The target is a gamma-glutamylcyclotransferase AIG2-like domain-containing protein from Microbacterium.

Target sequence: MADAEHLLFTYGTLQFAEVQLDTFGRLVAGESDVLPGYTIDYVEIEDARVVDLSGLSVHPVLRETGNPVDKVVGKVLYVTAEELDAADEYEVSLYRRTAVTLASGRTAWVYVG

Starting binder sequence: RREERRREFLEKIRELLERIRRAAENRDLDGLEEAFAALKELERAAEDDEERELLRRVFRAVRRLFL

Folding the sequences together gives this model.
Amino acid sequence: MADAEHLLFTYGTLQFAEVQLDTFGRLVAGESDVLPGYTIDYVEIEDARVVDLSGLSVHPVLRETGNPVDKVVGKVLYVTAEELDAADEYEVSLYRRTAVTLASGRTAWVYVG
Amino acid sequence: RREERRREFLEKIRELLERIRRAAENRDLDGLEEAFAALKELERAAEDDEERELLRRVFRAVRRLFL
Repeated sequence: MADAEHLLFTYGTLQFAEVQLDTFGRLVAGESDVLPGYTIDYVEIEDARVVDLSGLSVHPVLRETGNPVDKVVGKVLYVTAEELDAADEYEVSLYRRTAVTLASGRTAWVYVG
Repeated sequence: RREERRREFLEKIRELLERIRRAAENRDLDGLEEAFAALKELERAAEDDEERELLRRVFRAVRRLFL
């Protein structure tokens, strides 16, 4: 039985049903959680066509601060290894995946800048 | 005709992207989710492959900006 053996923390659009369907092919289980020691930073969008289309000049990324007062609220998603690979294929051009400890005490994957 | 329909199609995309931008600025996750759902609805309603492919590219370009 293929179980969801990985946790993936998200603070953005991976929380949305249509994004999950497009990324994973199914809706995934998730719960609220908090990522301590991180803040959301903003970096310039490098693709000019995205800038022209969206009207946005920057996009959010997670930055580790080490400061316990910094925290990011989001959700932890229960995903399979194959679903992690699917997310990587979609995210790795802008982000890298790293392991973190959430406020709940759980270890999860997260995409950082 | 075809040119008018394409212009209306592109205007709908631009309106949805403006909704996305405003929702993101206001940290309105519900509004953001609704705008992404509307993009998928427009993709489903597209009449030709070029329109569908454009909408898929738009969806992918903006969803990666908000992890």

Every structure and outcome here is a computed prediction, not a laboratory measurement.

Problem: What do the binder substitutions Glu4→Arg, Arg63→Ala and Leu67→Pro do? Glu4 has no steady target contact. Arg63 pairs with target Asp22 and hydrogen-bonds to Thr13, Thr23 and Tyr90. Terminal Leu67 lies among target Tyr11, Glu91, Tyr95 and Tyr111.

Solution: The mutant ranks better and becomes the best design so far. Ala63 touches target Val19 and keeps its backbone bond to Thr13. Pro67 loses backbone bonds to target Tyr11 and Gly12 but stays among the tyrosines, which may suit its rigid ring.

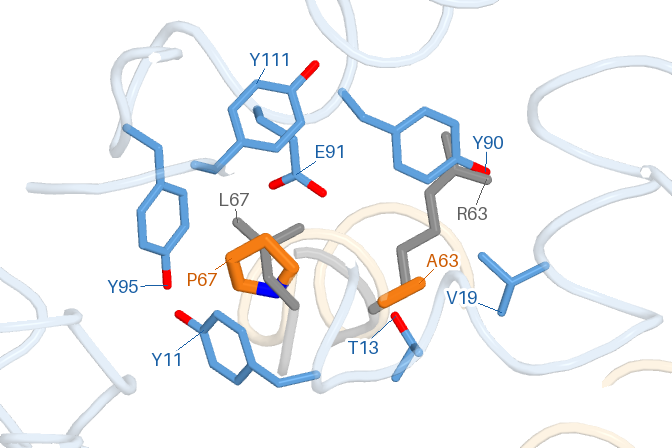
Leu67→Pro and Arg63→Ala near target Tyr11, Val19 and Tyr95, with old side chains gray, new ones orange and target residues blue. Here and below, any dashes link polar atoms that lie close in one sampled model; only those that persist from model to model count as bonds in the text.

Problem: How do Glu33→Tyr, Arg64→Tyr and Phe66→Val fare? Binder Glu33 touches target Phe16, Arg64 rests on Tyr90, and Phe66, in the terminal loop, meets Thr13, Leu56 and Pro60.

Solution: This mutant is far inferior by the score and is dropped. Tyr33 still touches target Phe16 and Tyr64 adds hydrogen bonds to Asp22 and Thr23, but Val66 rests against Pro60 alone. Valine may underfill the space the ring occupied.

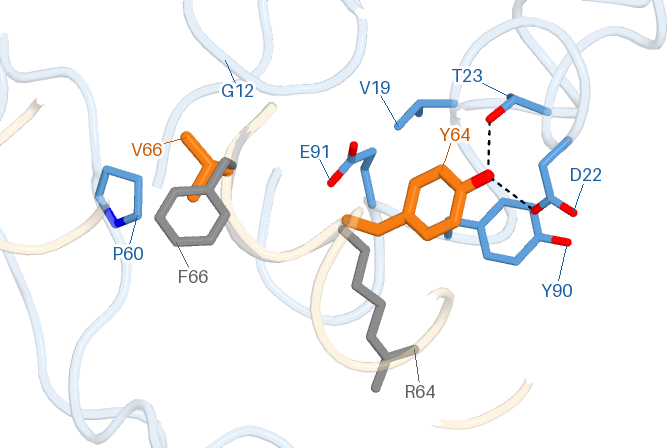
Arg64→Tyr and Phe66→Val with target Asp22, Thr23, Pro60 and Tyr90.

Problem: What follows from Arg27→Gly, Leu32→Met and Val62→Ser? Binder Arg27, in a loop, hydrogen-bonds to target Tyr42, while Leu32 touches Phe16 and Val62 touches Ser54.

Solution: The substitutions are expected to enhance affinity, and all are carried forward. Gly27 leaves the target and Ser62 only grazes it. Met32 stays on target Phe16, and binder Glu33 gains a bond to the Ala17 backbone. Flexible methionine may fit the ring better, though its share is not isolated.

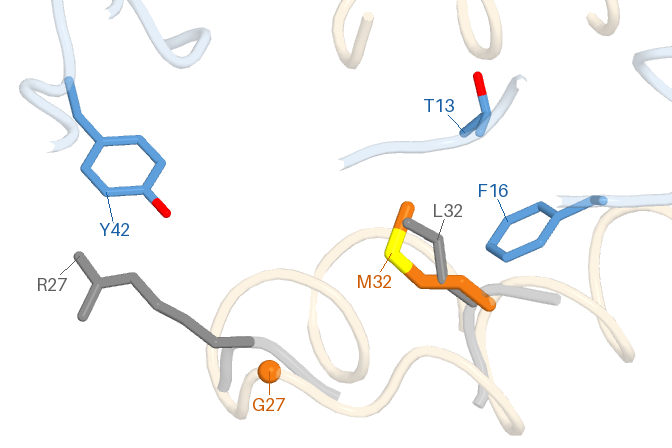
Leu32→Met and Arg27→Gly with target Phe16 and Tyr42.

Problem: What about Lys40→Tyr and Arg57→Leu? Binder Lys40, on helix 2, touches target Glu18 and forms a salt bridge with Asp22. Arg57, on helix 3, grazes Leu53.

Solution: The mutant ranks about level with the best design so far, which stays. Tyr40 keeps target Glu18 but loses the salt bridge, while Leu57 settles against Leu53. A hydrophobic gain may offset an electrostatic loss.

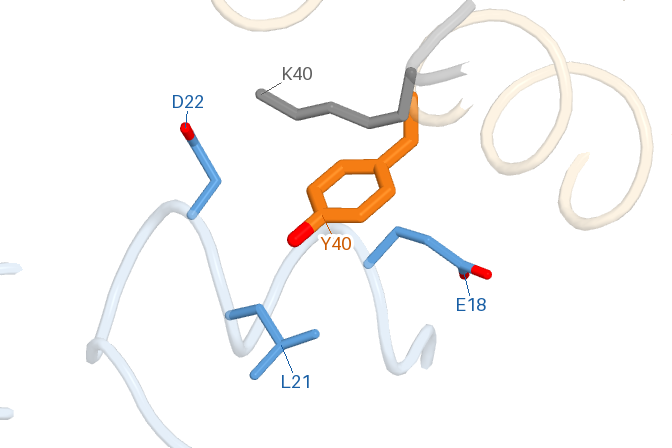
Lys40→Tyr with target Glu18, Leu21 and Asp22.

Problem: How do Leu29→Gln, Glu33→Gln and Leu65→Lys compare? Binder Leu29 and Glu33 touch target Phe16, and Leu65 nestles among Ile45, Val50, Leu56 and His59.

Solution: They underperform badly in silico and are set aside. Gln29 only brushes target Phe16, and Gln33 trades the Ala17 bond for one to Glu18. Lys65 leaves Ile45, Val50 and His59 to bond with Ser54, probably because a charge is unwelcome in that largely nonpolar pocket.

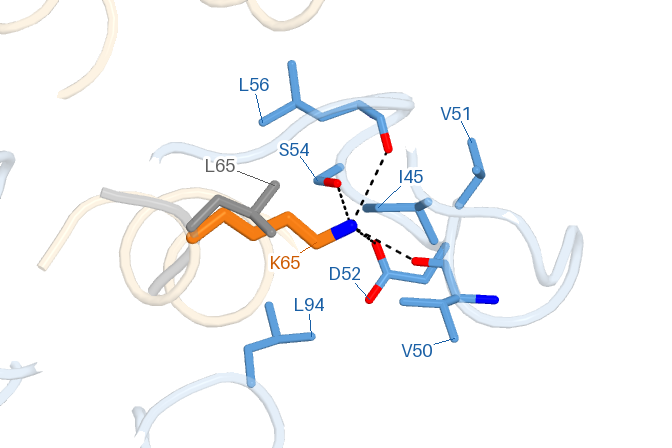
Leu65→Lys with target Ile45, Val50, Ser54 and Leu56.

Problem: What do Met32→Trp, Arg57→Trp and Pro67→Trp bring? Binder Met32 touches target Phe16, Arg57 skims Leu53, and Pro67 sits among Tyr11, Glu91, Tyr95 and Tyr111.

Solution: A large reduction in affinity is expected, so none is kept. Each tryptophan reaches more of the target, with Trp67 extending to Leu14, Thr23 and Tyr90 but leaving Tyr11. Binder Arg44 loses its salt bridge to target Glu18, so the bulk may disturb the wider fit.

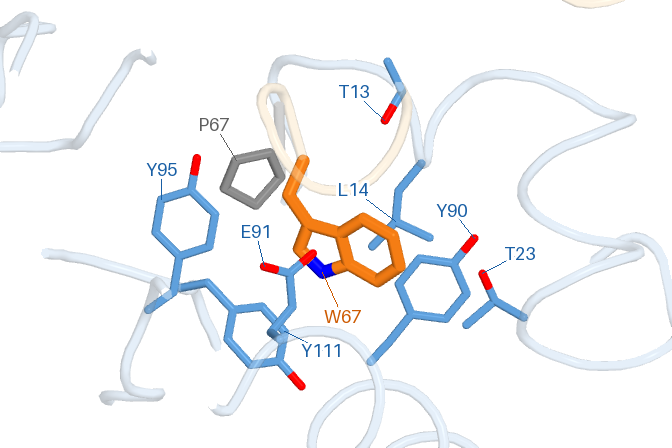
Pro67→Trp with target Leu14, Tyr90, Glu91 and Tyr95.

Problem: What happens with Leu29→Arg, Arg44→Lys and Pro67→Asp? Binder Leu29 lies against target Phe16, Arg44 pairs with Glu18, and Pro67 occupies the tyrosine pocket.

Solution: The mutant ranks far worse and is discarded. No reliable binding pose emerges, so its contacts cannot be read. Placing charges against aromatic surfaces at 29 and 67 is a plausible cause.

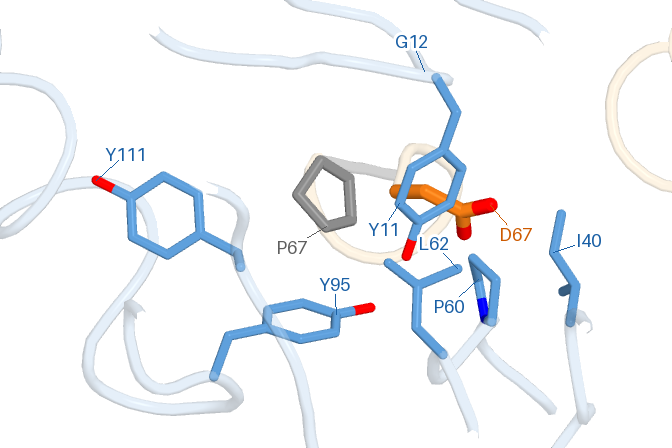
Pro67→Asp, with the mutant laid onto the earlier design's pose, near target Tyr11, Tyr95 and Tyr111.

Problem: What is the effect of Phe9→Leu and Arg57→Asp? Binder Phe9, on helix 1, makes no lasting target contact, and Arg57 just reaches target Leu53.

Solution: The pair outperforms the best design so far in silico and replaces it. Leu9 remains off the interface, while Asp57 rests against target Leu53. The contacts do not readily explain the gain, which could arise within the binder.

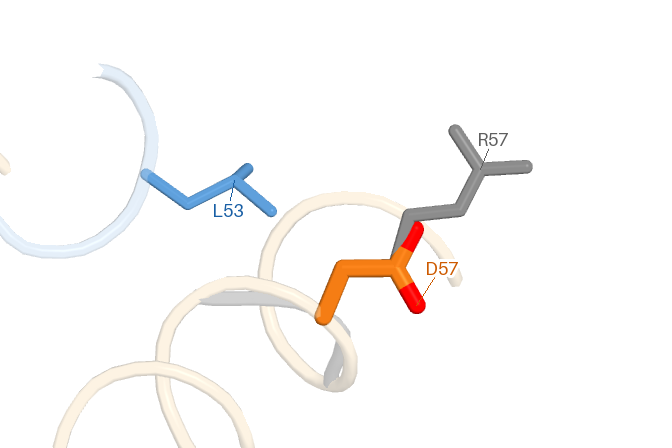
Arg57→Asp beside target Leu53.

Problem: How do Phe59→Tyr, Arg60→Phe and Arg64→Phe perform? Binder Phe59 covers target Glu18, Val19 and Asp22. Arg60 forms a salt bridge with Asp22, and both arginines touch Tyr90.

Solution: The result is inferior by the score and is not kept. Tyr59 bonds to target Asp22 but leaves Glu18 and Val19, Phe60 loses the salt bridge, and Phe64 spreads toward Leu14 and Glu91. Removing positive charge beside an acidic surface may outweigh the added packing.

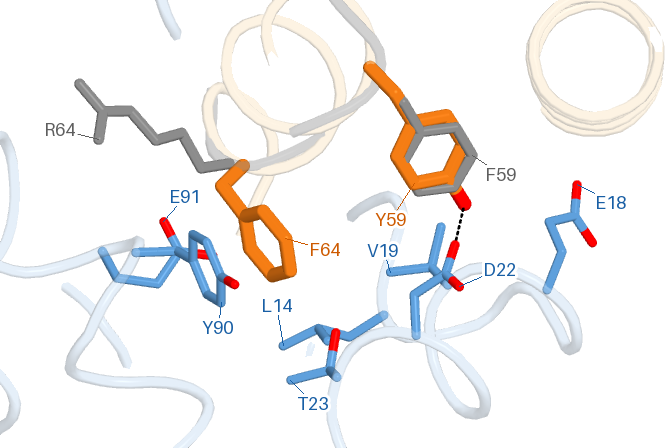
Arg64→Phe and Phe59→Tyr with target Val19, Asp22, Tyr90 and Glu91.

Problem: What comes of Glu15→Pro, Arg21→Asn and Met32→Leu? In binder helix 1, Glu15 has no steady target partner and Arg21 touches target Leu56. Met32 meets Phe16.

Solution: The mutant underperforms by a wide margin in silico and is dropped. Asn21 keeps target Leu56 and bonds to the Gly55 backbone, and Leu32 keeps Phe16. Earlier designs tolerated Leu32, so suspicion falls on Pro15, which could break the helix.

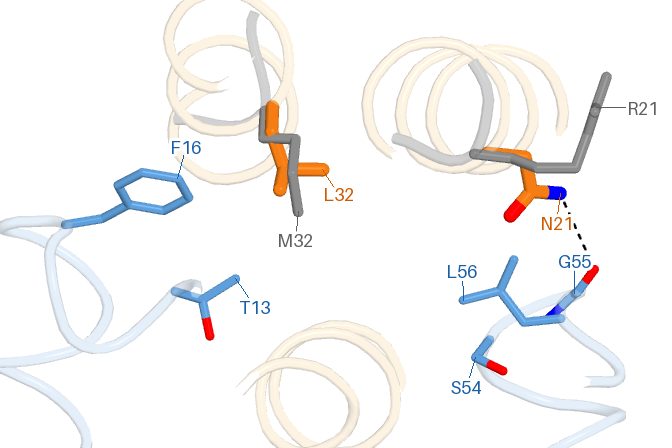
Arg21→Asn and Met32→Leu with target Phe16, Gly55 and Leu56.

Problem: How do Arg44→Gln and Asp57→Tyr fare? Binder Arg44 forms a salt bridge with target Glu18, and Asp57 touches Leu53.

Solution: They are expected to reduce affinity and are left behind. Tyr57 adds target Arg49, but Gln44 loses contact, and binder Glu33 sits close to the like-charged Glu18. Losing the positive partner for Glu18 likely contributes.

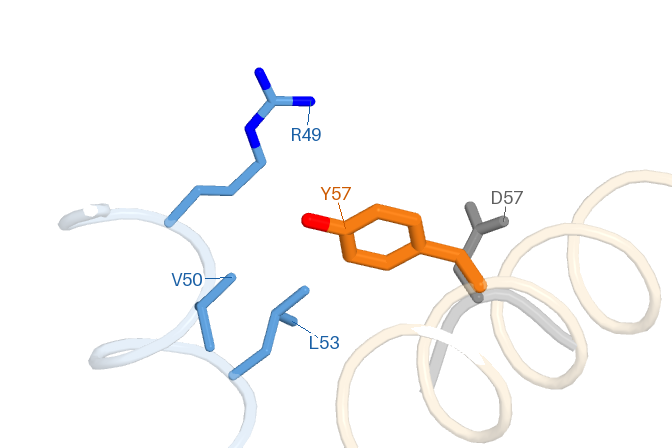
Asp57→Tyr with target Arg49, Val50 and Leu53.

Problem: What do Leu29→Glu, Glu33→Lys and Arg64→Phe do? Binder Leu29 and Glu33 touch target Phe16, Glu33 also bonds to the Ala17 backbone, and Arg64 lies on Tyr90.

Solution: This mutant ranks far worse and is discarded. Phe64 gains contacts and Glu29 still meets target Phe16, but the pose shifts: Lys33 disengages, and binder Phe36 leaves Thr13 and Phe16. The altered charges may unseat helix 2.

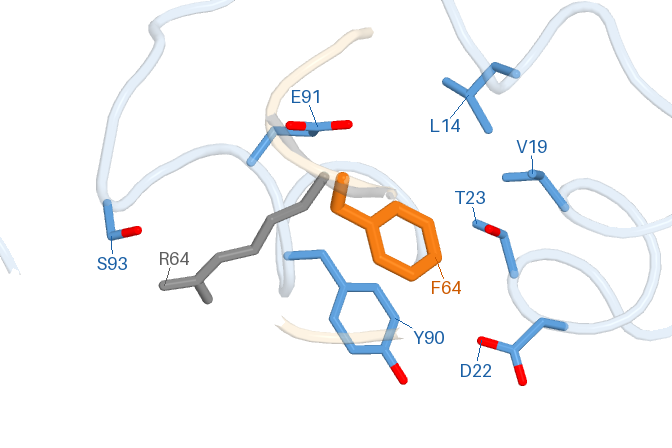
Arg64→Phe with target Val19, Thr23, Tyr90 and Glu91.

Problem: What about Met32→His, Leu54→Lys and Ala63→Phe? Binder Met32 touches target Phe16, Leu54 grazes Leu53, and Ala63 sits against Val19.

Solution: Affinity is expected to fall sharply, and the best design so far stands. His32 keeps target Phe16, Lys54 loses contact, and Phe63 adds packing with Thr13 and Tyr90. The contacts give no clear cause; the rigid ring may crowd its site, or the polar replacements may weaken the binder's own packing.

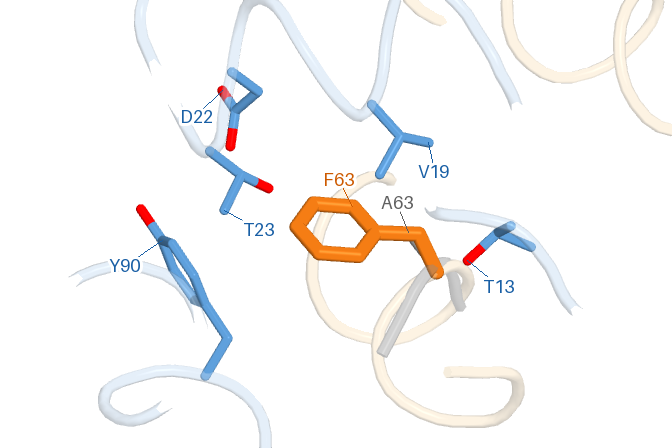
Ala63→Phe with target Thr13, Val19 and Tyr90.

Problem: How do Phe36→His and Ala37→Leu compare? On binder helix 2, Phe36 rests against target Thr13 and Phe16, and Ala37 brushes Glu18.

Solution: The pair ranks worse and is not adopted. Leu37 gains contact with target Glu18, but His36 only skims Thr13 and Phe16. A smaller, more polar ring probably covers this patch less well.

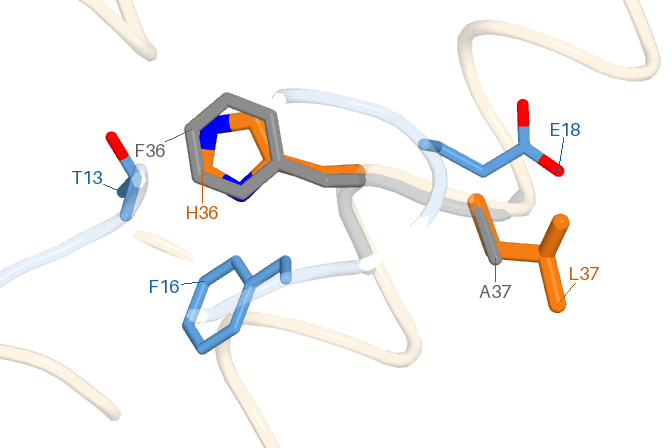
Phe36→His and Ala37→Leu with target Thr13, Phe16 and Glu18.

Problem: What follows from Leu29→Phe, Leu54→Ala and Ala63→Pro? Binder Leu29 touches target Phe16, Leu54 skims Leu53, and Ala63 meets Val19 and bonds through its backbone to Thr13.

Solution: The mutant is greatly inferior by the score and is dropped. Phe29 adds target Gln15 and Ala54 still skims Leu53. Pro63 trades Thr13 and Val19 for Tyr90, suggesting that proline distorts the end of helix 3.

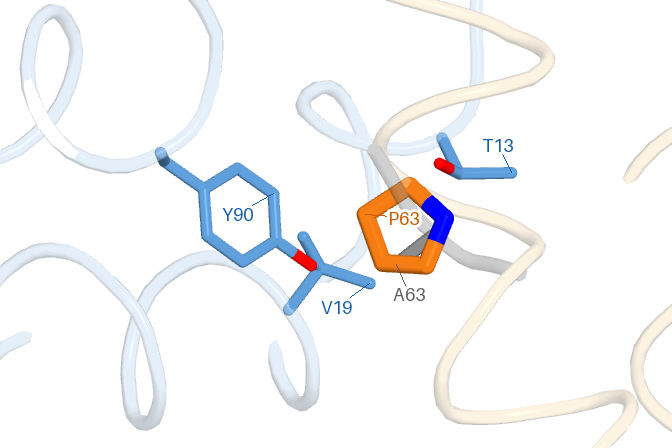
Ala63→Pro with target Thr13, Val19 and Tyr90.

Problem: What happens with Phe59→Gly, Arg60→Tyr and Phe66→Ser? Binder Phe59 covers target Glu18, Val19 and Asp22, Arg60 pairs with Asp22, and Phe66 meets Thr13, Leu56 and Pro60.

Solution: These underperform heavily in silico and are set aside. Gly59 loses contact, Tyr60 only grazes target Glu89 and Tyr90, and Ser66 keeps its backbone bonds but rests only against Pro60. Lost aromatic surface and the missing salt bridge probably both contribute.

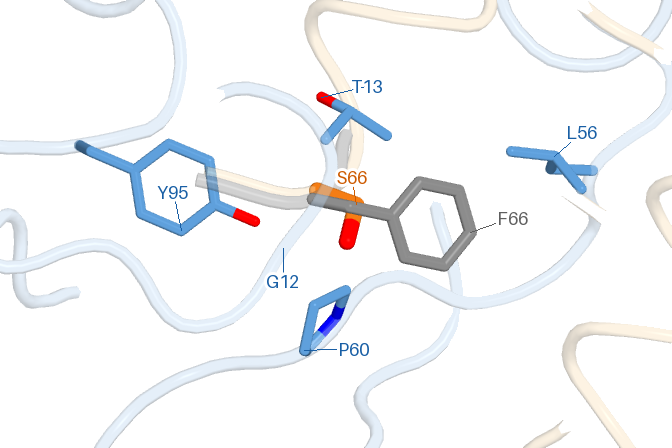
Phe66→Ser with target Thr13, Leu56 and Pro60.

Problem: How do Glu33→Ile, Phe59→Lys and Pro67→Leu perform? Binder Glu33 engages target Phe16 and Ala17, Phe59 lies over Glu18, Val19 and Asp22, and Pro67 sits among the tyrosines.

Solution: The mutant ranks far worse and is discarded, with no dependable pose predicted. Leu67 was accommodated in the starting design, so losing the Glu33 hydrogen bond or the Phe59 ring seems the likelier cause.

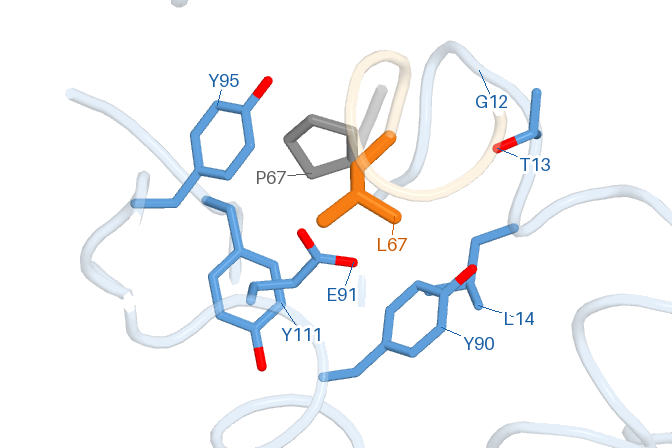
Pro67→Leu with target Tyr90, Glu91, Tyr95 and Tyr111.

The best design overall carries Glu4→Arg, Phe9→Leu, Arg27→Gly, Leu32→Met, Arg57→Asp, Val62→Ser, Arg63→Ala and Leu67→Pro. It ranks far better than the start, and its interface is predicted with confidence.

Final binder sequence: RRERRRRELLEKIRELLERIRRAAENGDLDGMEEAFAALKELERAAEDDEERELLRDVFRASARLFP

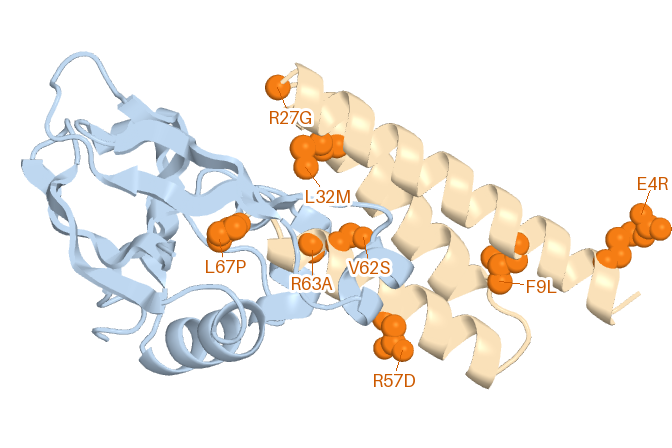
The final complex, with the target pale blue, the binder pale orange and side chains that differ from the start as orange spheres.

Because substitutions always came in groups, the preferences of single positions are inferred. The predictions favor a binder tail with Leu65 in the pocket around target Ile45 and Val50, Phe66 against Leu56 and Pro60, and compact Pro67 among Tyr11, Tyr95 and Tyr111. Backbone bonds to target Thr10, Thr13 and Tyr95 hold this stretch, with a small alanine at binder position 63.

Around target Phe16, they favor nonpolar Leu29, Met32 and Phe36, with Glu33 bonding to the target's Ala17 backbone. Target Glu18, Val19 and Asp22 are best met by binder Phe59, flanked by positive Arg44 and Arg60, while Lys40 appears more replaceable.

The predictions disfavor polar side chains in the nonpolar sites, shrinking Phe59 or Phe66, prolines within helices, and large aromatics at binder positions 57, 63, 64 or 67, where mutants that gained contacts still ranked worse.